Q: The target is a BLUF domain-containing protein from Paracoccus: MTSEHGPEDGLTHFLYRSNARANFTAEDLRTIVAEARNRNSSCGVTGCLHFEDGLFFQWLEGPKIALDMIIALIRNDPRHEDMTDLSYGPLTARRFADWSMRATDRHRASLLDWFASNQVSTIDRIAYAGSVSAFLVAISV
The starting design is a 94-residue minibinder: MADYYIKIKLPDGIIARVRQREDGSLLVRVERNKKPWLNIVIPPKEFSAPDKKIEEYTDEDIKEIVELIKKAVEKILGKKLKINYTYELVEEVN

Modelled complex:
């Protein structure tokens, strides 16, 4: 029995969804991912960013102070809009420990297909957020 | 052979496009001001007529779908959705 991701004091997570602005390009996405990887690695933040049909879904995890600083940067980022917080709180163990930022899109997997295949209700925020986070973990193996 | 979807026009620049999957679930893509806003799936068990083909949906079936979209927007995004709407069945040919 082993655990590569034992308990970590002060570990916090954040999950949100948002809309890409009009005229968002593949180059914009590559730039966002590169910036996220560089920033996150410098402060012990890990996570996953999924882009599908003009929508962003991102899970971030790490020390609370670092995470809160990154969240503030994300809220002011002009490359997206209509940001909605889906969950935030303590986390027992990292879900993406090997990834300063895992990046995925519809070519890897579809969130909508995941919802349909798992017959998950998406009419409740708690169920929606849980399903999004489960999807992000499932496609990051 | 033709595929169909339902286009629902709602106030404030909101358009919902509803497509039926083979398992009877409904794929709902909602735009606001011509940009993606919220995409959801309505599982068959959450809709009263899952075995009915989308081209046979009645005004009452559409009303139920609009109420489900309203609930999703309110519960997921925390935003109010006005539900006075029009709709049309759209034939999609490749």
């Amino acid at each position: 029995m082993t655990s590569e991701h034992g308990p970590e004091d002060g570990l916090t997570h954040f999950l949100y969804r948002s809309n890409a602005r009009a005229n968002f390009t593949a180059e914009d996405l590559r730039t966002i991912v590169a910036e996220a990887r560089n920033r996150n690695s410098s402060c012990g933040v890990t996570g996953c960013l999924h882009f599908e049909d003009g929508l962003f879904f991102q899970w971030l995890e790490g020390p609370k102070i670092a995470l809160d600083m990154i969240i503030a940067l994300i809220r002011n980022d002009p490359r997206h809009e209509d940001m909605t917080d889906l969950s935030y709180g303590p986390l027992t163990a990292r879900r993406f420990a090997d990834w300063s930022m895992r990046a995925t899109d519809r070519h890897r997997a579809s969130l909508l297909d995941w919802f349909a295949s798992n017959q998950v209700s998406t009419i409740d925020r708690i169920a929606y957020a849980g399903s999004v986070s489960a999807f992000l973990v499932a496609i990051s193996v | 052979m033709a595929d169909y979807y339902i286009k629902i026009k709602l106030p404030d620049g909101i358009i919902a496009r509803v497509r039926q999957r083979e398992d009877g679930s409904l794929l709902v893509r909602v735009e606001r001001n011509k940009k993606p806003w919220l995409n959801i799936v309505i599982p068959p068990k959450e809709f009263s007529a899952p075995d009915k083909k989308i081209e046979e949906y009645t005004d009452e079936d559409i009303k139920e779908i609009v109420e489900l979209i309203k609930k999703a927007v309110e519960k997921i995004l925390g935003k109010k959705l006005k539900i006075n709407y029009t709709y049309e069945l759209v034939e999609e040919v490749n």
Where do they meet?

A: All structures and binding effects here are computed predictions, not measurements. The binder's fourth strand makes backbone hydrogen bonds to target Arg17, Asn19 and Thr122, and covers target Leu55, Leu112 and Phe115. Its helix lies against target Ile123, Arg125 and Tyr128, while binder Arg21 and Arg29 pair with target Asp113 and Asp53. Each trial alters the reference, meaning the best binder so far, and is compared with it.

Q: Binder Pro36 rests on target Asp53, Gly54 and Leu55, and its backbone bonds to target Asn19. Would the predictions make me regret ordering p.Pro36Asn?

A: Probably; predicted binding gets far worse, and no reliable pose emerges. Proline's ring may supply both nonpolar packing and a backbone shape that flexible, polar asparagine cannot hold.

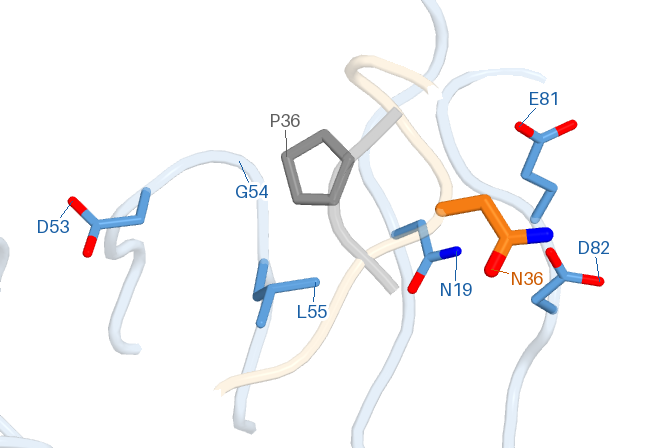
Binder p.Pro36Asn is overlaid on the earlier pose, old side chain gray and new orange, with target Asn19, Asp53, Gly54 and Leu55 in blue. The close-ups each come from a single predicted structure, whose polar contacts are dashed; the text goes by what most predictions agree on, which may be fewer bonds.

Q: Binder Leu38 grazes target Arg17 and Tyr128, and binder Ile40 sits against target Thr122. What's the predicted outcome of p.Leu38Val with p.Ile40Tyr?

A: A large reduction in modelled binding, with no dependable placement. Shortening one side chain and enlarging the other may spoil the strand's fit, but their effects cannot be separated.

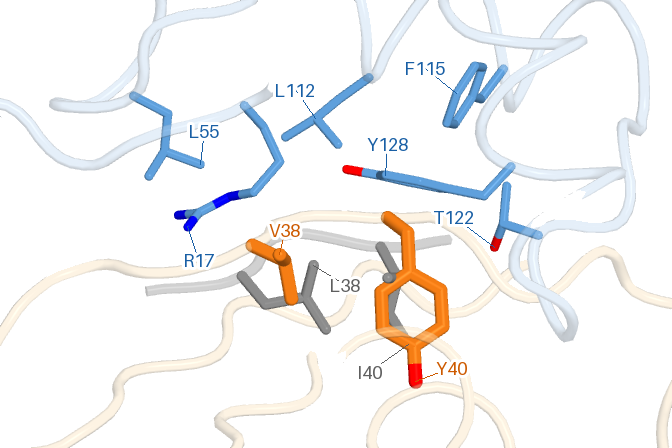
Binder p.Leu38Val and p.Ile40Tyr appear with target Arg17, Thr122 and Tyr128.

Q: In the helix, binder Lys71 leans on target Ile123. Would one anticipate lower predicted binding from p.Lys71Ile?

A: No, comparable binding is predicted. Isoleucine only brushes target Ile123, suggesting that close packing here is dispensable. The reference stays.

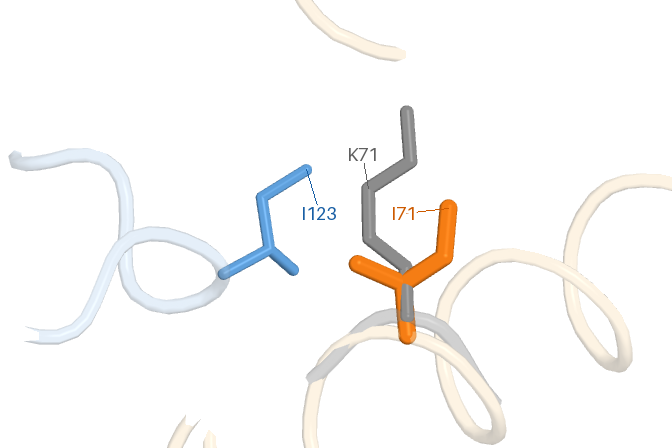
Binder p.Lys71Ile is shown beside target Ile123.

Q: Binder Lys75 also touches target Ile123, and its backbone bonds to target Arg125. Before I order p.Lys75Tyr, is it predicted to hurt?

A: No, it's essentially neutral in the prediction. Tyrosine makes only glancing contact with those residues, so the ring apparently adds little, and lysine stays.

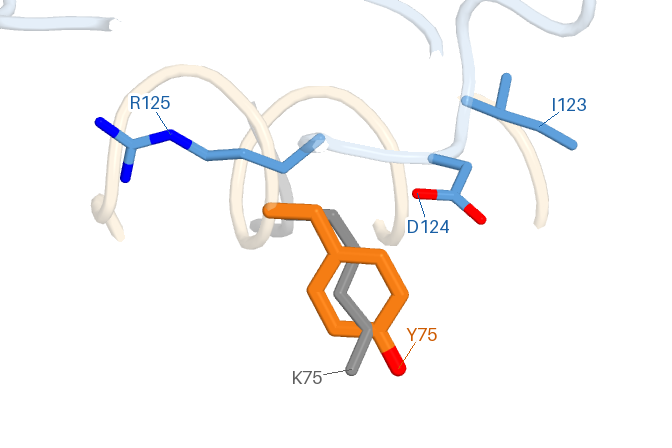
Binder p.Lys75Tyr is shown with target Ile123, Asp124 and Arg125.

Q: Binder Leu77 lies against target Arg17. True or false: with p.Leu77Pro, predicted binding falls below the reference.

A: True, it is predicted to bind far less well, and its position becomes uncertain. Proline lacks a backbone amide hydrogen and may distort the helix while also removing leucine's packing.

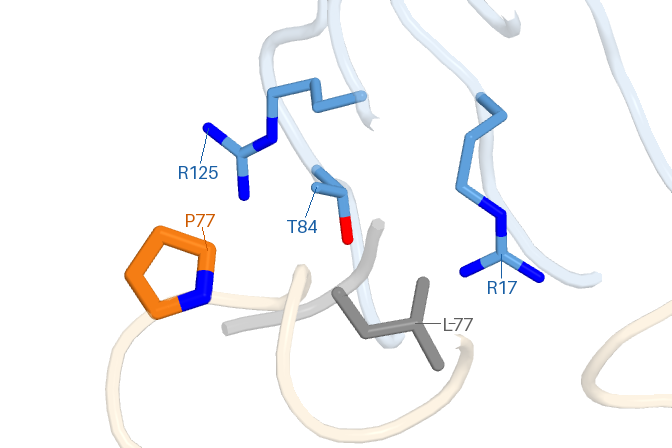
Binder p.Leu77Pro is overlaid on the earlier pose near target Arg17, Thr84 and Arg125.

Q: Binder Ala72, in the helix, touches target Ile123. Is p.Ala72Leu something I'd regret ordering?

A: Probably; computed binding is much worse, with no convincing complex. The likely reason is crowding, with too little room for leucine where a methyl group fits.

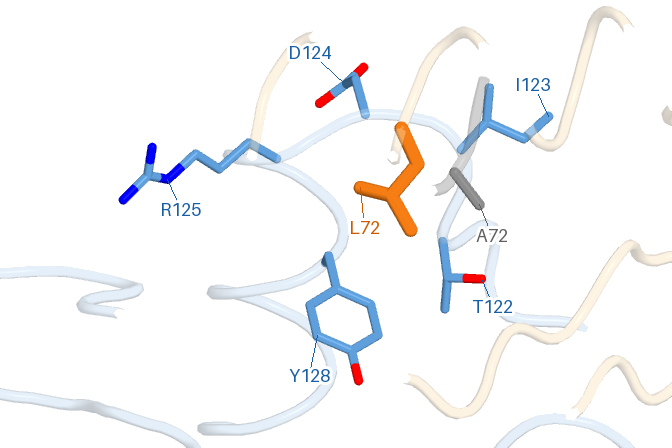
Binder p.Ala72Leu appears with target Thr122, Ile123 and Tyr128.

Q: Binder Leu68 just reaches target Ile123, and binder Leu77 meets target Arg17. What's the outcome of p.Leu68Arg with p.Leu77Phe?

A: A reduction in predicted binding. Arginine packs against target Ile123, phenylalanine keeps the target Arg17 contact, and binder Arg29 reaches target Leu112. However, binder Ile40 and Val41 lose their packing on target Thr122 and Leu112, respectively. Bulkier helix residues may unseat the strand.

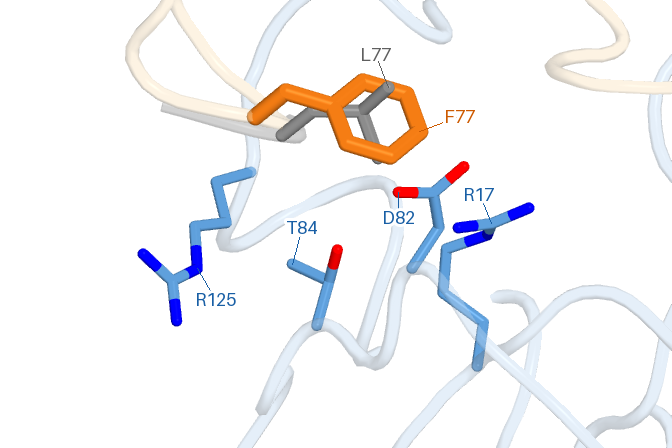
Binder p.Leu77Phe is shown with target Arg17, Asp82 and Thr84.

Q: Binder Lys35 touches target Ala22 and forms a salt bridge with target Glu81, next to binder Pro36 on its patch. Would one anticipate lower predicted binding from p.Lys35Asn with p.Pro36Ile?

A: Yes, it is predicted to bind much less well, without a trustworthy pose. That fits the earlier loss of this proline, though removing the positive charge may also contribute.

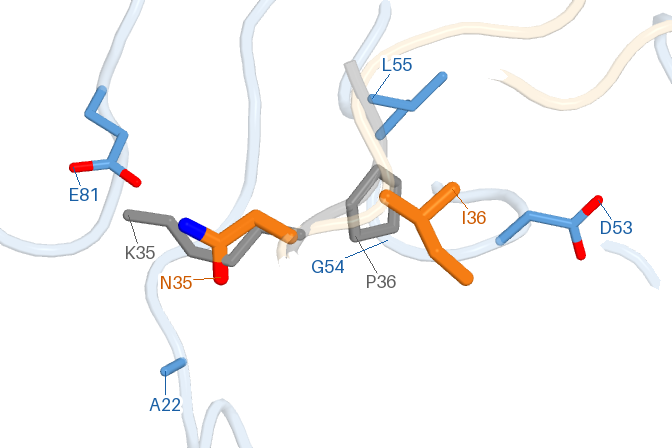
Binder p.Lys35Asn and p.Pro36Ile are overlaid on the earlier pose near target Ala22, Leu55 and Glu81.

Q: Binder Lys35 pairs with target Glu81, and binder Lys71 meets target Ile123. Before p.Lys35Met with p.Lys71Arg goes on my order sheet, does it hurt?

A: Yes, predicted binding suffers greatly, and the binder cannot be placed reliably. Since position 71 tolerates isoleucine, the lost salt bridge is the likelier cause, but neither substitution is tested alone.

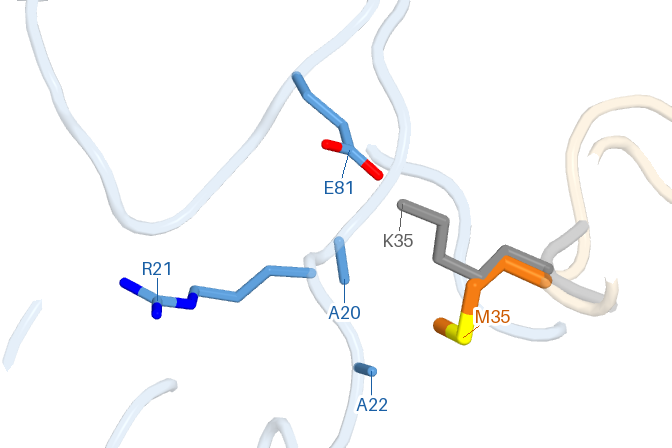
Binder p.Lys35Met is overlaid on the earlier pose near target Ala22 and Glu81.

Q: Binder Ile14, in the second strand, has no consistent target contact, unlike Lys35 with its salt bridge. True or false: p.Ile14Val with p.Lys35Arg lowers predicted binding.

A: False; it is predicted to bind better, and both substitutions enter the reference. Arginine keeps the contacts with target Ala22 and Glu81, while binder Arg29 gains packing on target Leu112. Retaining the charge plausibly suits this spot, though valine could help through the binder's own fold.

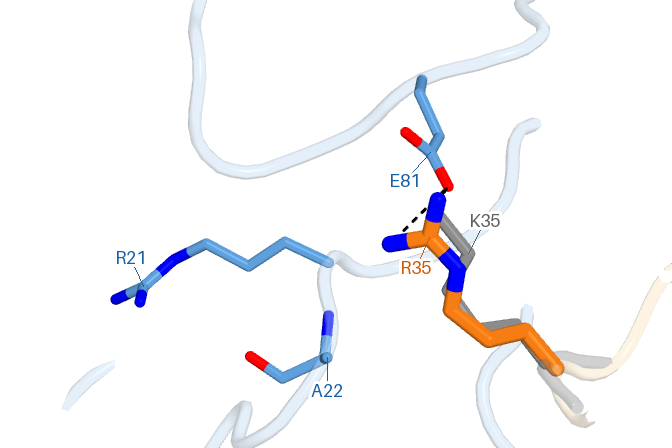
Binder p.Lys35Arg appears with target Arg21, Ala22 and Glu81.

Q: Binder Val41 contacts target Leu112, Phe115 and Ala116, with a backbone bond to target Thr122. What's the outcome of p.Val41Ala?

A: An improvement in predicted binding, so it is carried forward. Alanine keeps those contacts except target Leu112, and binder Pro43 leaves target Ser121. The contacts don't explain the gain; perhaps a smaller side chain lets the strand settle more easily.

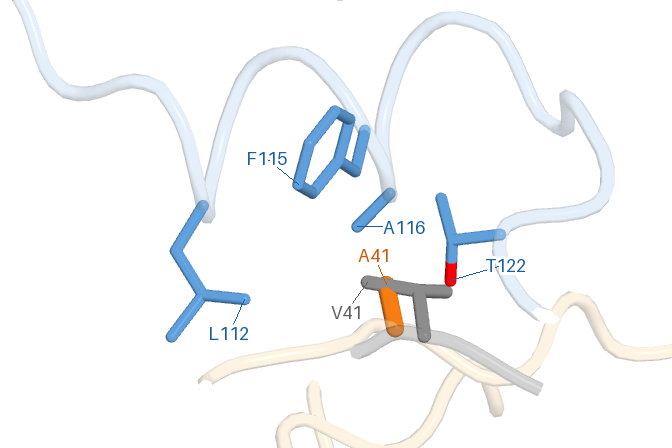
Binder p.Val41Ala is shown with target Leu112, Phe115, Ala116 and Thr122.

Q: Binder Ile76, in the helix, packs against target Tyr128 and bonds through its backbone to target Arg125. Should I expect p.Ile76Leu to bind less well?

A: No, similar binding is expected. Leucine keeps target Tyr128 and reaches target Thr122 but loses the hydrogen bond, possibly an even trade. Isoleucine stays.

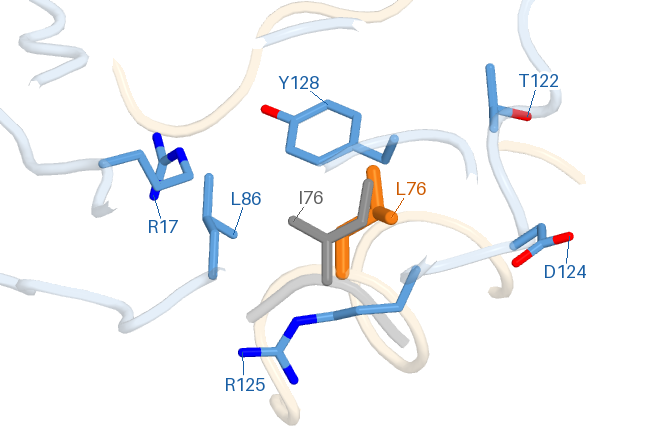
Binder p.Ile76Leu appears with target Thr122, Arg125 and Tyr128.

Q: Binder Asn39 now hydrogen-bonds to target Asp53 and touches target Leu55 and Leu112, while binder Ile40 meets target Thr122. Would I regret ordering p.Asn39Trp with p.Ile40Met?

A: Probably; modelled binding gets worse. Tryptophan spreads over target Glu52, Asp53, Leu55 and Leu112, with a backbone bond to target Tyr128, but methionine only skims the surface. Despite some gains elsewhere, binder Arg32 loses its salt bridge to target Asp82, and binder Pro36 and Ala41 lose some packing. The added bulk may displace the strand.

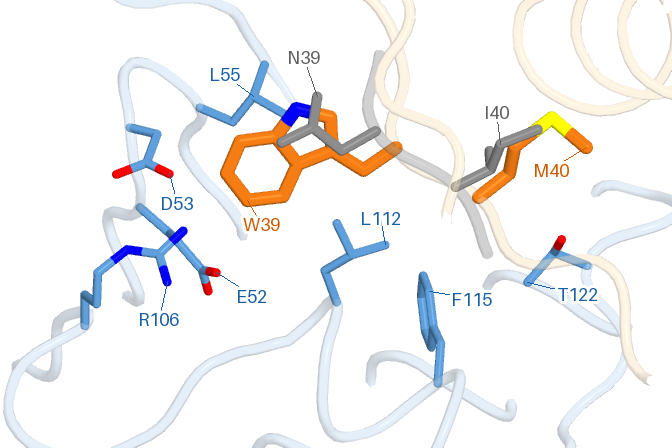
Binder p.Asn39Trp and p.Ile40Met appear with target Asp53, Leu55, Leu112 and Thr122.

Q: Binder Asp23, in a loop, hardly reaches target Ala116. What's the outcome of p.Asp23Asn?

A: An improvement in computed binding, giving a new reference. Binder Asn23 and Ser25 hydrogen-bond to the backbone of target Ala116, and binder Ser25 and Leu27 pack against that residue. Asparagine can donate a hydrogen bond where charged aspartate cannot, which probably outweighs losses such as the bond from binder Asn39 to target Asp53.

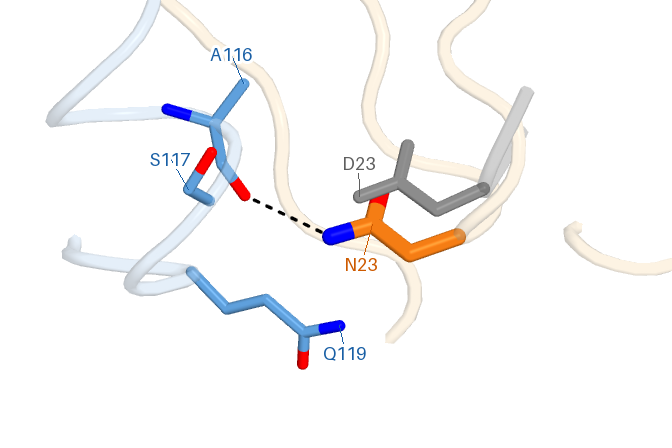
Binder p.Asp23Asn is shown with target Ala116, Ser117 and Gln119.

Q: Binder Ile76 now contacts target Asp124, Arg125 and Tyr128, and binder Leu77 still meets target Arg17. Before I order p.Ile76Met with p.Leu77Glu, does the pair hurt?

A: Yes, predicted binding suffers badly, even though glutamate forms a salt bridge with target Arg17 and a hydrogen bond with target Thr84. Methionine loses target Asp124, and binder Leu38 and Ile40 lose target Tyr128 and Thr122, respectively. The new polar contacts may not repay the lost packing and the cost of drawing a charge out of water.

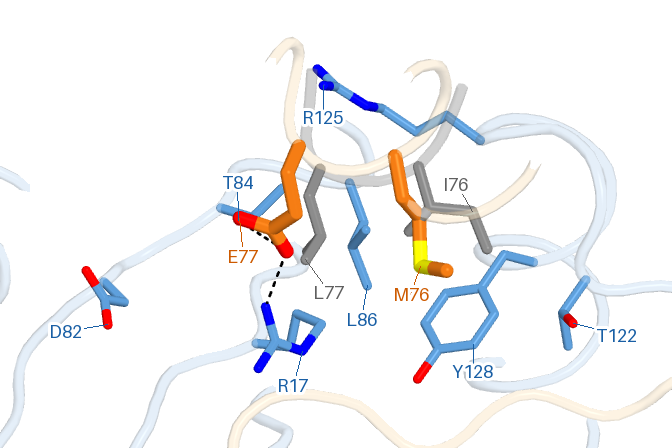
Binder p.Ile76Met and p.Leu77Glu appear with target Arg17, Thr84, Arg125 and Tyr128.

Q: Binder Leu27, in the third strand, touches target Leu112 and Ala116, and binder Asn39 touches target Leu55 and Leu112. True or false: p.Leu27Lys with p.Asn39Ala weakens predicted binding.

A: False; predicted binding improves, and both join the reference. Lysine keeps leucine's contacts and adds a salt bridge to target Asp113. Alanine retains target Leu112 and gains a backbone bond to target Tyr128, which binder Ile40 now touches too. Lysine's nonpolar stem and charged tip seem suited to this patch, and alanine may ease the strand's approach, but the credit cannot be divided.

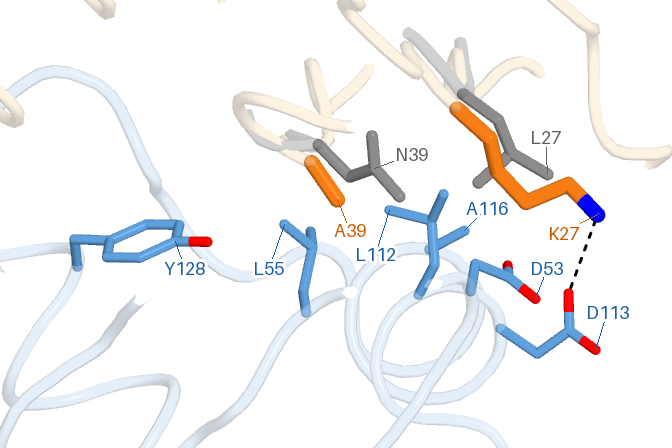
Binder p.Leu27Lys and p.Asn39Ala appear with target Leu112, Asp113, Ala116 and Tyr128.

Q: Binder Lys75 now rests on target Asp124. Would one anticipate lower predicted binding from p.Lys75Tyr in this setting?

A: No, comparable binding is again predicted. Tyrosine keeps that contact and adds a backbone-to-backbone bond with target Arg125, apparently for little net benefit. Lysine stays.

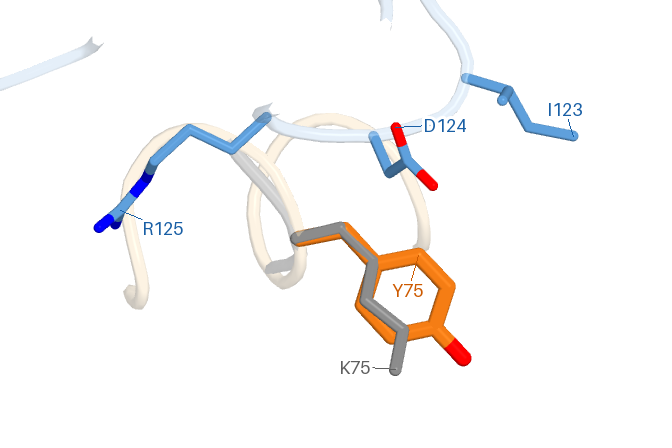
Binder p.Lys75Tyr is drawn beside target Ile123, Asp124 and Arg125.

Q: Binder Pro43, in a loop, lies on target Gln119, and binder Ile76 still meets target Asp124, Arg125 and Tyr128. Would I regret ordering p.Pro43Tyr with p.Ile76Met?

A: Probably; predicted binding is far worse, with no credible pose. Losing proline may loosen the loop, although methionine at 76 also features in an earlier unfavorable pair, so either could be responsible.

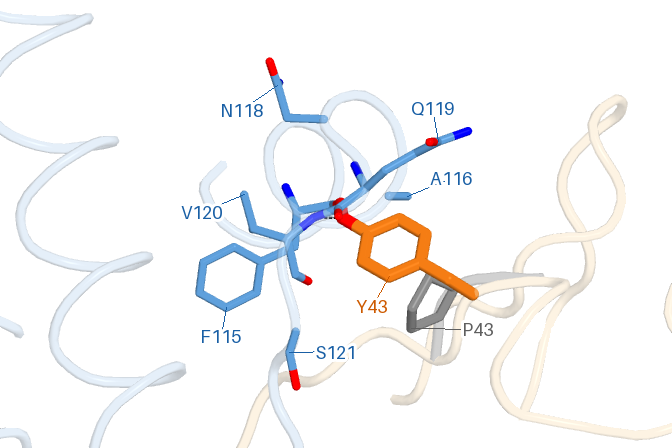
Binder p.Pro43Tyr is shown with target Phe115, Gln119 and Ser121.

Q: Which design is best overall?

A: The one carrying p.Ile14Val, p.Asp23Asn, p.Leu27Lys, p.Lys35Arg, p.Asn39Ala and p.Val41Ala. Its interface is modelled with confidence, and it is predicted to bind far better than the start. Its sequence is: MADYYIKIKLPDGVIARVRQRENGSLKVRVERNKRPWLAIAIPPKEFSAPDKKIEEYTDEDIKEIVELIKKAVEKILGKKLKINYTYELVEEVN

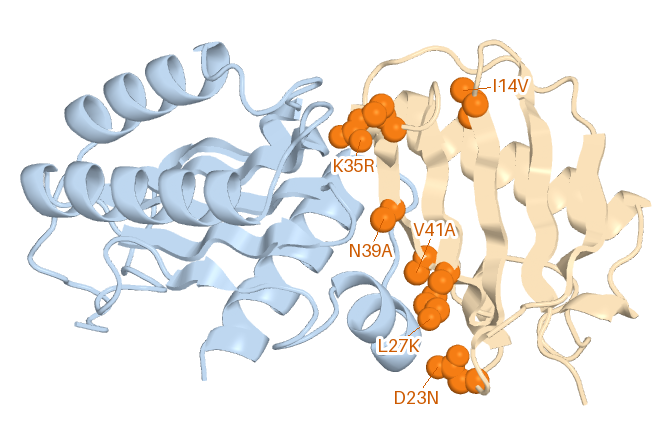
The whole final complex shows the target in pale blue and the binder in pale orange, with side chains that differ from the start as orange spheres.

Q: What does this target want from a binder?

A: The predictions favor a close-fitting strand, binder positions 36 to 41, whose backbone bonds to target Arg17, Asn19, Thr122 and Tyr128. On the binder, that means proline at 36, leucine and isoleucine at 38 and 40, and alanine at 41 and probably 39. Around it, they favor a hydrogen-bond donor at 23 for the backbone of target Ala116, and positive side chains at 21 and 27 for target Asp113, at 29 for target Asp53, and probably at 35. The binder's helix does best with a small residue at 72 and aliphatic ones at 76 and 77, while 71 and 75 tolerate some change.

The predictions disfavor replacing binder Pro36, enlarging Ala72 or putting proline at 77. Paired substitutions also caution against bulk at 39 and 40, a neutral residue at 35, methionine at 76 and glutamate at 77. New contacts seem to help only when the strand keeps its fit.